# Mutating a minibinder against DNA-damage-inducible protein D

The target is bacterial DNA-damage-inducible protein D, possibly a single domain of it. Its binding site is a helical surface where phenylalanines and aliphatic side chains lie among charged residues.

Target sequence: MKKELVHTAQERYSDAGDTALFGKPTQSMKAQWNVPDNRPLADFAPTIILKAKDFATEITIFNAREHKMKTEAAISSEHITNNQAVRKTLLERGIRPESLPPAEDVKKVERRLASEEKKVLRKPDVLDKE

Starting minibinder, 75 residues: SRLERAIADFQITFMLIEAFLRAGPVSLKVGEEAFEAYVRQFRRRVTDPADRRRGEEFLGRMDREMRRLLEELSQ

Predicted starting complex, target first:
Amino acid sequence: MKKELVHTAQERYSDAGDTALFGKPTQSMKAQWNVPDNRPLADFAPTIILKAKDFATEITIFNAREHKMKTEAAISSEHITNNQAVRKTLLERGIRPESLPPAEDVKKVERRLASEEKKVLRKPDVLDKE
Amino acid sequence: SRLERAIADFQITFMLIEAFLRAGPVSLKVGEEAFEAYVRQFRRRVTDPADRRRGEEFLGRMDREMRRLLEELSQ
């Protein structure tokens, strides 16, 4: 499936995609955001960056299908091109990806939300109000 | 709320679709296909029946915006 091929290429060339989007290598962004070397940059990425990366991937899938791309090299080049285009779009709208502050570590958010769910379940009189 | 988050995320995505269509890295066909894919994703994400009317009203507005954009660019 072309989606799986795009994800495989993305995994192998993620540094090139990040360089295209941020204007600097993944390890430079990890240093800037204080991300441990063994953690993914994306776990600390703000929402706009996560949506930008997802969009670049989805367009790569669509263009690979439209243009019948069949090799990892062609799909990787398309992915880099789309991250460059997303960067250009963000810059034109006043958003410089490498200048954004990091978001909270997603694993800390997940742990906090799981803990909050347990508290709600143990206090059934606490009602959600809308 | 989950609905408000889904709306905000879709708006970011629509901004990117418009920018790509105007700048030319995608064809009108691909842009429309991407839009429809993100509409389906939104619907999968907005599952609470209480949110369905508001979610569909939002999608209606986005569809009108997308149609205007496609018409503008096909000229």
């Amino acid at each position: 499936m072309k989606k799986e091929l795009v994800h495989t290429a993305q995994e192998r060339y993620s540094d090139a995609g990040d360089t295209a989007l941020f204007g600097k290598p993944t390890q430079s962004m990890k240093a800037q955001w204080n991300v441990p070397d063994n953690r993914p940059l994306a776990d600390f990425a703000p929402t706009i960056i996560l949506k930008a990366k997802d969009f670049a991937t989805e367009i790569t899938i669509f263009n690979a299908r439209e243009h019948k791309m069949k090799t990892e090299a062609a799909i990787s080049s398309e992915h880099i091109t789309n991250n460059q285009a997303v960067r250009k779009t963000l810059l034109e709208r006043g958003i410089r990806p490498e200048s954004l502050p990091p978001a909270e570590d997603v694993k800390k958010v997940e742990r906090r939300l799981a803990s909050e769910e347990k508290k709600v379940l143990r206090k059934p009189d606490v009602l959600d109000k809308e | 709320s989950r609905l408000e988050r889904a709306i905000a995320d879709f708006q970011i995505t629509f901004m990117l679709i418009e920018a790509f269509l105007r700048a030319g890295p995608v064809s009108l066909k691909v842009g429309e296909e991407a839009f429809e894919a993100y509409v389906r994703q939104f619907r999968r994400r907005v599952t609470d029946p209480a949110d369905r009317r508001r979610g569909e009203e939002f999608l209606g507005r986005m569809d009108r915006e997308m149609r205007r954009l496609l018409e503008e660019l096909s000229q």

Helix 1 of the starting binder lies across target Ile48, Lys51, Phe55, Ile59, Ala85, Val86, Thr89 and Arg93. The following loop meets target Ile59 and Asn63, and helix 2 covers target Asp54, Phe55, Glu58, Phe62 and Glu66.

However plausible they seem, all structures and binding effects here are computed, not measured. Each candidate makes one binder mutation in the best design so far and is compared with that design.

## 1. p.Tyr38Phe

This mutation is predicted to impair binding severely. Binder Tyr38, in helix 2, hydrogen-bonds to target Asp54 and rests against target Phe55 and Glu58. Phenylalanine keeps the ring, yet the binder can no longer be placed reliably. Only the hydroxyl is removed, which suggests that its hydrogen bond matters.

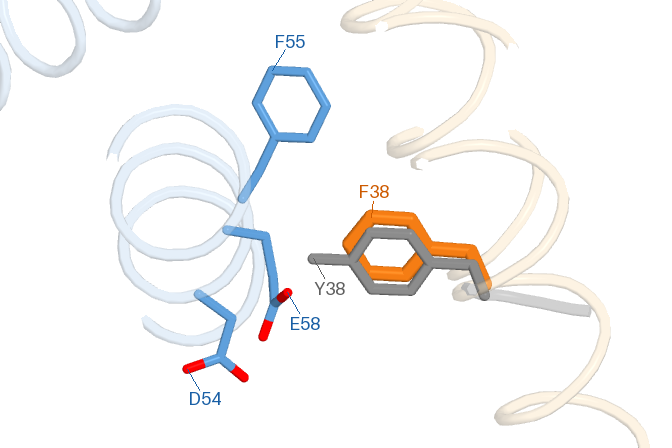
Binder p.Tyr38Phe, with the old side chain in gray, the new one in orange, and target Asp54, Phe55 and Glu58 in blue. Throughout, dashed lines are the polar contacts of just the one model drawn; only those that persist from model to model count as bonds in the text.

## 2. p.Lys29Met

Methionine at this helix 2 position is predicted to impair binding greatly. Binder Lys29 forms a salt bridge with target Glu66. Methionine is similarly long but uncharged, and the candidate has no dependable bound structure, so the charge pair probably helps position the helix.

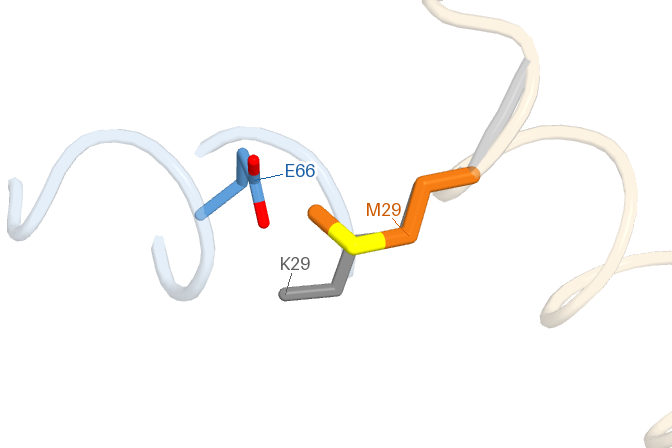
Binder p.Lys29Met, laid onto the earlier design's pose beside target Glu66.

## 3. p.Met15Ser

Predicted binding is sharply impaired. Binder Met15, in helix 1, lies against target Arg93, whose long side chain offers nonpolar surface as well as charge. Serine is probably too short to cover it, though the candidate's placement is too uncertain to show new contacts.

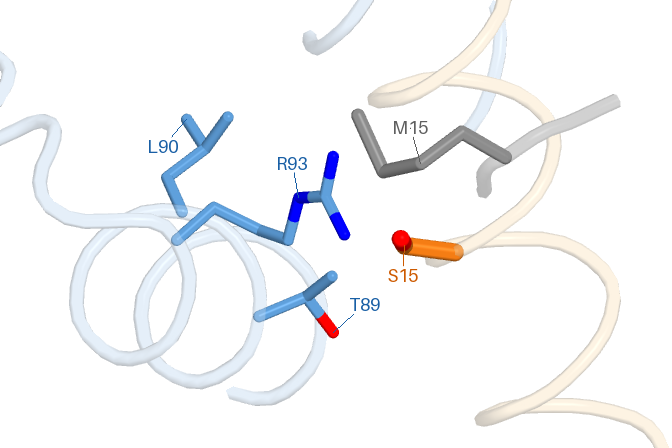
Binder p.Met15Ser with target Thr89, Leu90 and Arg93.

## 4. p.Pro25Val

This loop mutation is predicted to impair binding by a wide margin. The backbone of binder Pro25 hydrogen-bonds to target Asn63, whereas valine contacts target Ala85 instead. Proline restricts backbone rotation, so it may hold the loop in a shape that presents the hydrogen bond.

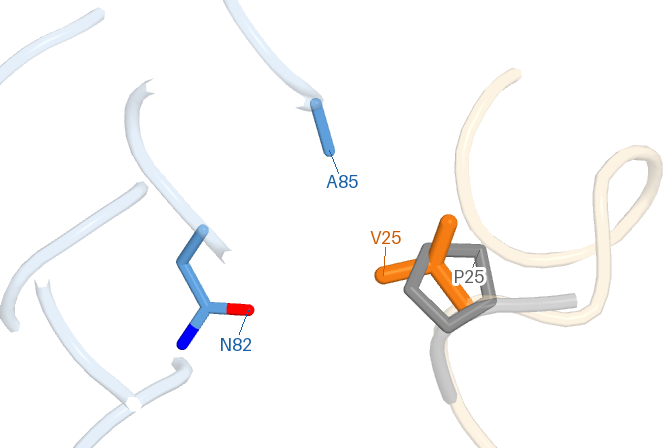
Binder p.Pro25Val with target Asn82 and Ala85.

## 5. p.Phe20Ile

Isoleucine here is expected to impair binding severely. From helix 1, binder Phe20 reaches a hydrophobic patch formed by target Phe55, Ile59, Ala85 and Val86. With isoleucine, no convincing complex emerges. Being nonpolar seems insufficient, and the patch may need the ring's reach and flat face.

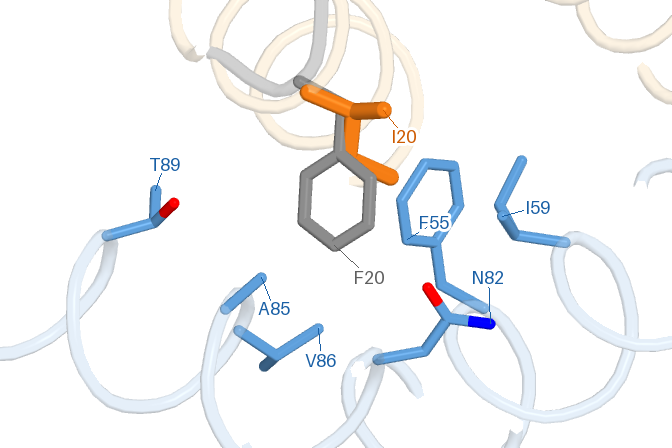
Binder p.Phe20Ile, overlaid on the earlier design's pose among target Phe55, Ile59, Ala85 and Val86.

## 6. p.Asp9Gly

This mutation is predicted to improve binding, and the candidate becomes the best design so far. Binder Asp9, in helix 1, leans on target Lys51 and forms a salt bridge with it, while glycine only grazes that lysine. The contacts do not explain the gain, especially as glycine usually destabilizes helices.

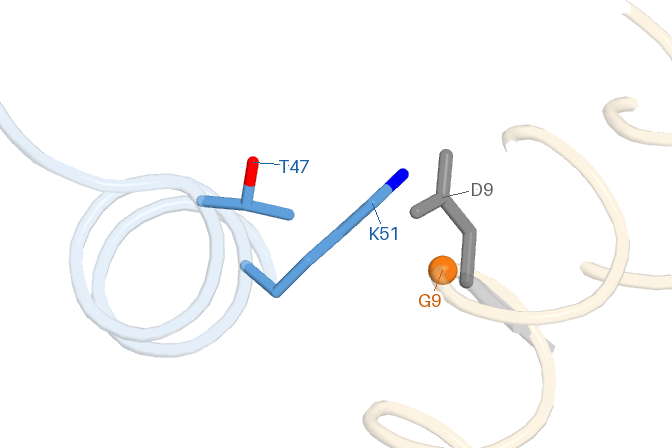
Binder p.Asp9Gly with target Thr47 and Lys51.

## 7. p.Gly9Phe

Phenylalanine at the same position is predicted to impair binding heavily, so Gly9 stays. Glycine's faint contact with target Lys51 gives way to a complex that cannot be modelled with confidence. A bulky ring may not fit where glycine and aspartate both do.

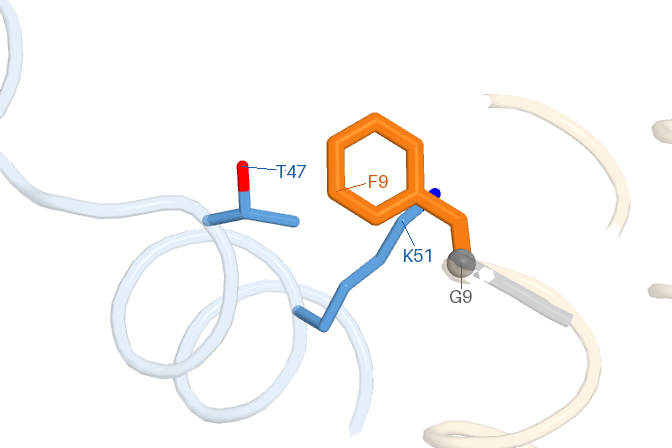
Binder p.Gly9Phe, laid onto the earlier design's pose near target Thr47 and Lys51.

## 8. p.Ala19Leu

Enlarging this helix 1 residue strongly impairs predicted binding. Binder Ala19 sits against target Thr89, and with leucine the binder finds no reliable position. Alanine's methyl group plausibly allows a close approach that a larger side chain obstructs.

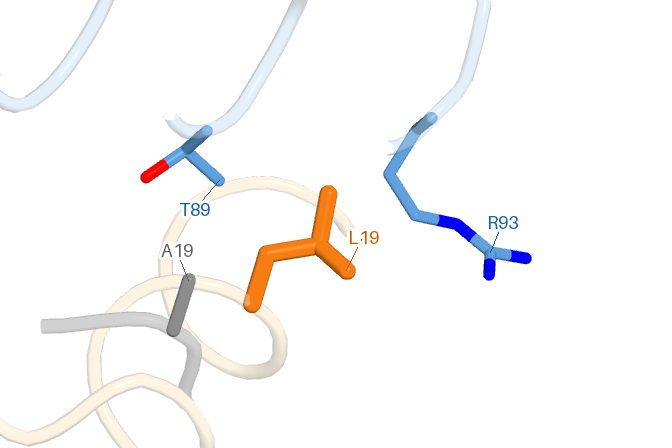
Binder p.Ala19Leu with target Thr89 and Arg93.

## 9. p.Leu16Tyr

Tyrosine is predicted to leave binding about unchanged and is not carried forward. Binder Leu16, in helix 1, touches target Phe55 and Thr89. Tyrosine keeps these contacts, extends to target Lys51, Ala52, Val86 and Leu90, and hydrogen-bonds to the backbone of target Ile48. There appears to be room for a ring, but the cost of burying its hydroxyl may offset the added contacts.

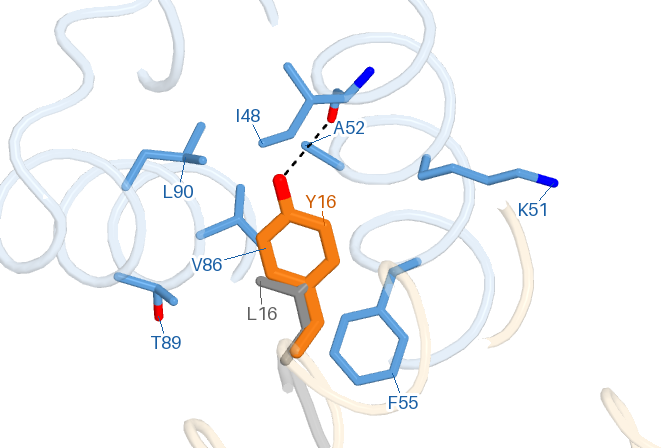
Binder p.Leu16Tyr among target Ile48, Lys51, Ala52, Phe55, Val86, Thr89 and Leu90.

## 10. p.Ala34Phe

This helix 2 mutation is predicted to impair binding greatly. Binder Ala34 touches target Phe62, and phenylalanine also reaches target Phe55 and Ile59. Elsewhere, binder Ile12 gains contact with target Thr47, and binder Phe20 with target Thr89. However, binder Leu16 and Ala19 both lose target Thr89, and binder Val26 loses target Ile59. The ring seems to win its contacts by shifting the binder out of its former fit.

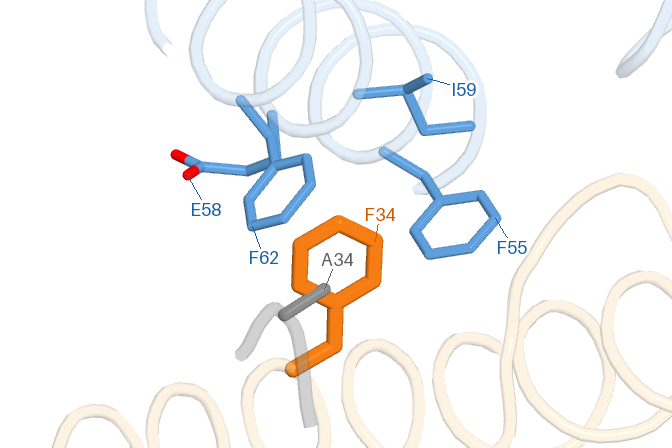
Binder p.Ala34Phe with target Phe55, Glu58, Ile59 and Phe62.

## 11. p.Tyr38Asp

Aspartate severely impairs modelled binding. Where binder Tyr38 engages target Asp54, Phe55 and Glu58, aspartate makes no lasting contact. The loss spreads along helix 2: binder Val30 leaves target Glu66, and binder Ala34 and Ala37 leave target Phe62. The target's nearby acids probably repel the new charge. Taken with p.Tyr38Phe, this suggests a need for both tyrosine's reach and its hydrogen-bond donor.

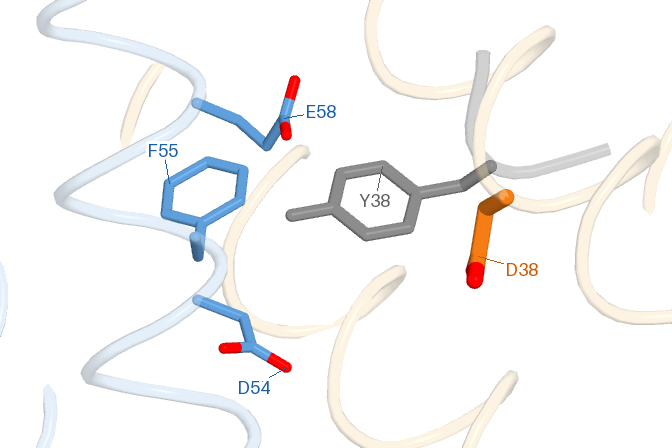
Binder p.Tyr38Asp with target Asp54, Phe55 and Glu58.

## 12. p.Ile17Pro

Proline is predicted to impair binding drastically. Binder Ile17 rests on target Phe55, whereas the candidate yields no trustworthy bound arrangement. Proline lacks the backbone amide hydrogen that a helix uses, so it probably distorts helix 1 as well as removing a hydrophobic contact.

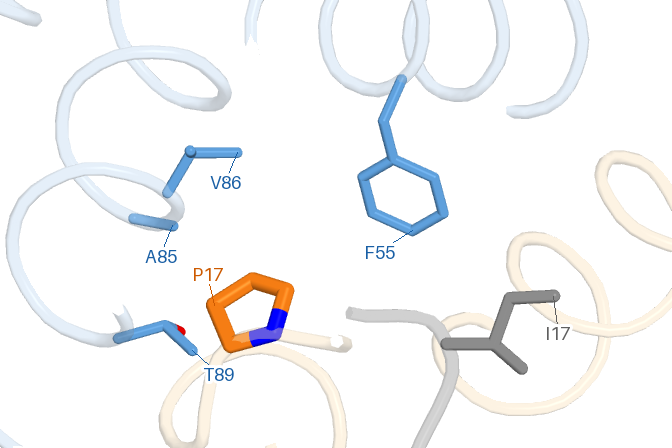
Binder p.Ile17Pro, overlaid on the earlier design's pose with target Phe55, Ala85, Val86 and Thr89.

## 13. p.Leu16Thr

A large impairment of binding is predicted. Binder Leu16 reaches target Phe55 and Thr89, but with threonine the binder's position becomes uncertain. Since leucine and tyrosine both serve here, the site seems to need substantial nonpolar surface, which short, polar threonine lacks.

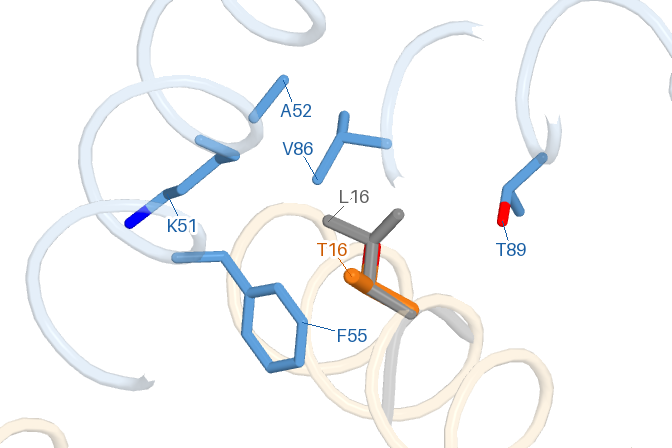
Binder p.Leu16Thr, laid onto the earlier design's pose with target Lys51, Ala52, Phe55, Val86 and Thr89.

## 14. p.Ile12Leu

This swap of isomers in helix 1 is predicted to impair binding sharply. Both side chains contact target Ile48 and Lys51, although binder Ala37, on the other helix, loses target Phe62. Moving the side-chain branch might tilt the binder, but the contacts do not account for so large an effect.

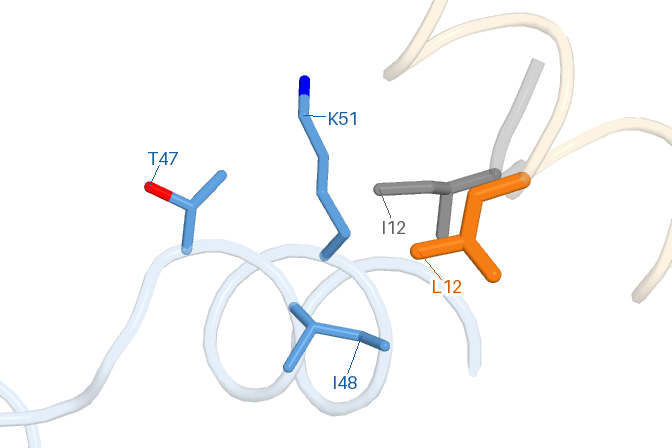
Binder p.Ile12Leu with target Thr47, Ile48 and Lys51.

## 15. p.Ala37His

Histidine is predicted to improve binding, and it joins Gly9 in the best design so far. Binder Ala37, in helix 2, touches only target Phe62. Histidine retains that contact and adds target Glu58. A ring that is both aromatic and polar plausibly suits a spot between a phenylalanine and an acid.

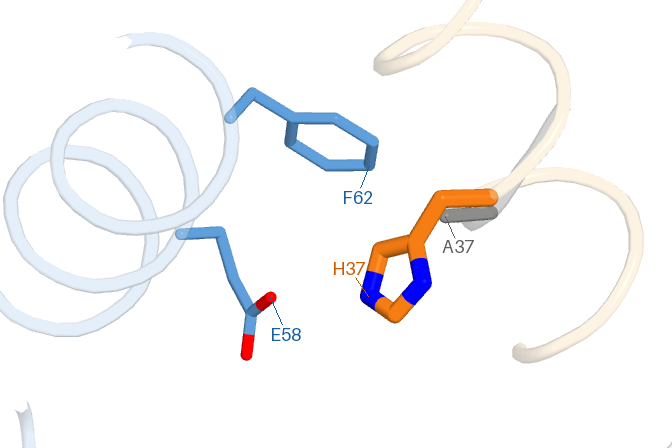
Binder p.Ala37His with target Glu58 and Phe62.

## 16. p.His37Gln

Glutamine is predicted to impair binding, so His37 stays. Binder His37 lies against target Glu58 and Phe62, while glutamine hydrogen-bonds to the former and still touches the latter. The ring's broad contact may be worth more than a hydrogen bond from a flexible side chain competing with water.

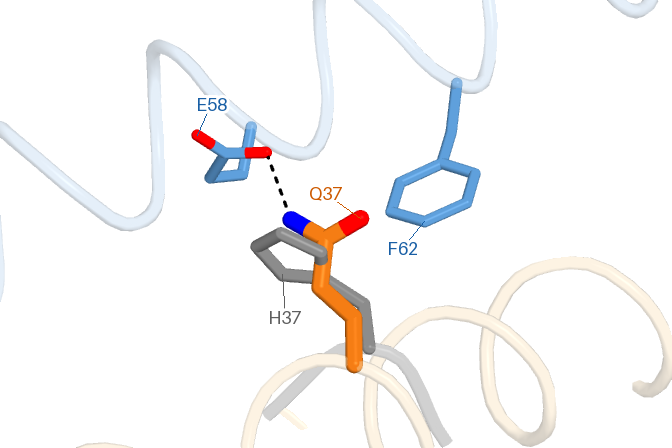
Binder p.His37Gln with target Glu58 and Phe62.

## 17. p.Gly9Asp

Restoring aspartate leaves predicted binding essentially unchanged, and Gly9 is retained. Binder Asp9 regains its close contact and salt bridge with target Lys51, which glycine merely brushes. Glycine's earlier advantage does not reappear with binder His37 present, for reasons the contacts do not reveal. Neither comparison shows a net benefit from this salt bridge.

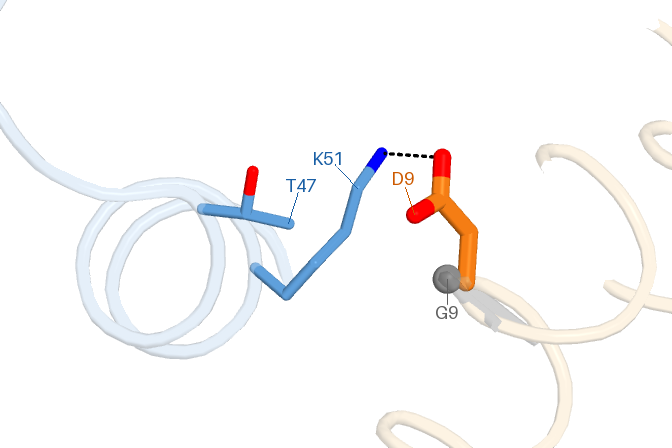
Binder p.Gly9Asp with target Thr47 and Lys51.

## The final design and what the target favors

The best design overall is candidate 15, p.Asp9Gly + p.Ala37His. It is predicted to bind far better than the starting design, with a confidently modelled interface.

Final sequence: SRLERAIAGFQITFMLIEAFLRAGPVSLKVGEEAFEHYVRQFRRRVTDPADRRRGEEFLGRMDREMRRLLEELSQ

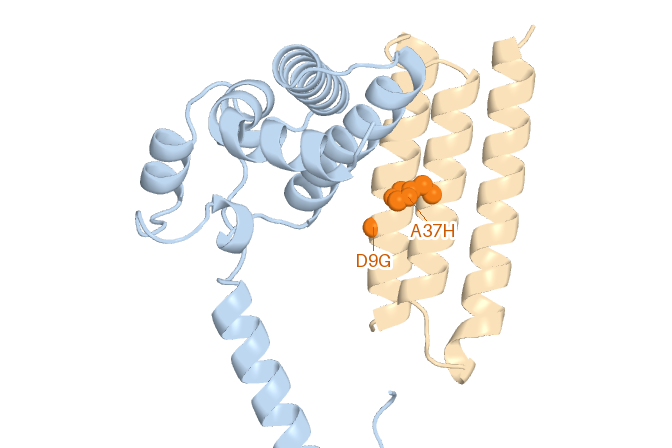
The whole final complex, with the target in pale blue, the binder in pale orange, and p.Asp9Gly + p.Ala37His as orange spheres.

On binder helix 1, the predictions favor a closely fitted hydrophobic face. This means an aromatic ring at position 20 for the patch around target Phe55 and Ile59, leucine or tyrosine at 16, and isoleucine at 17 against target Phe55. Isoleucine is preferred to leucine at 12, beside target Ile48 and Lys51, and methionine to serine at 15, beside target Arg93.

In the binder's loop and helix 2, they favor specific polar partners: the Pro25 backbone for target Asn63, a positive charge at 29 for target Glu66, and the Tyr38 hydroxyl for target Asp54. At binder position 37, histidine is the best residue tried against target Glu58 and Phe62. Binder Val26, Val30 and Glu33 also line the interface but remain untested.

The predictions argue against bulk at binder positions 9, 19 and 34, short polar residues at 15 and 16, proline at 17, and an acid at 38. A salt bridge to target Lys51 appears optional. Added contacts alone do not ensure better predicted binding, particularly when they displace the ones already made.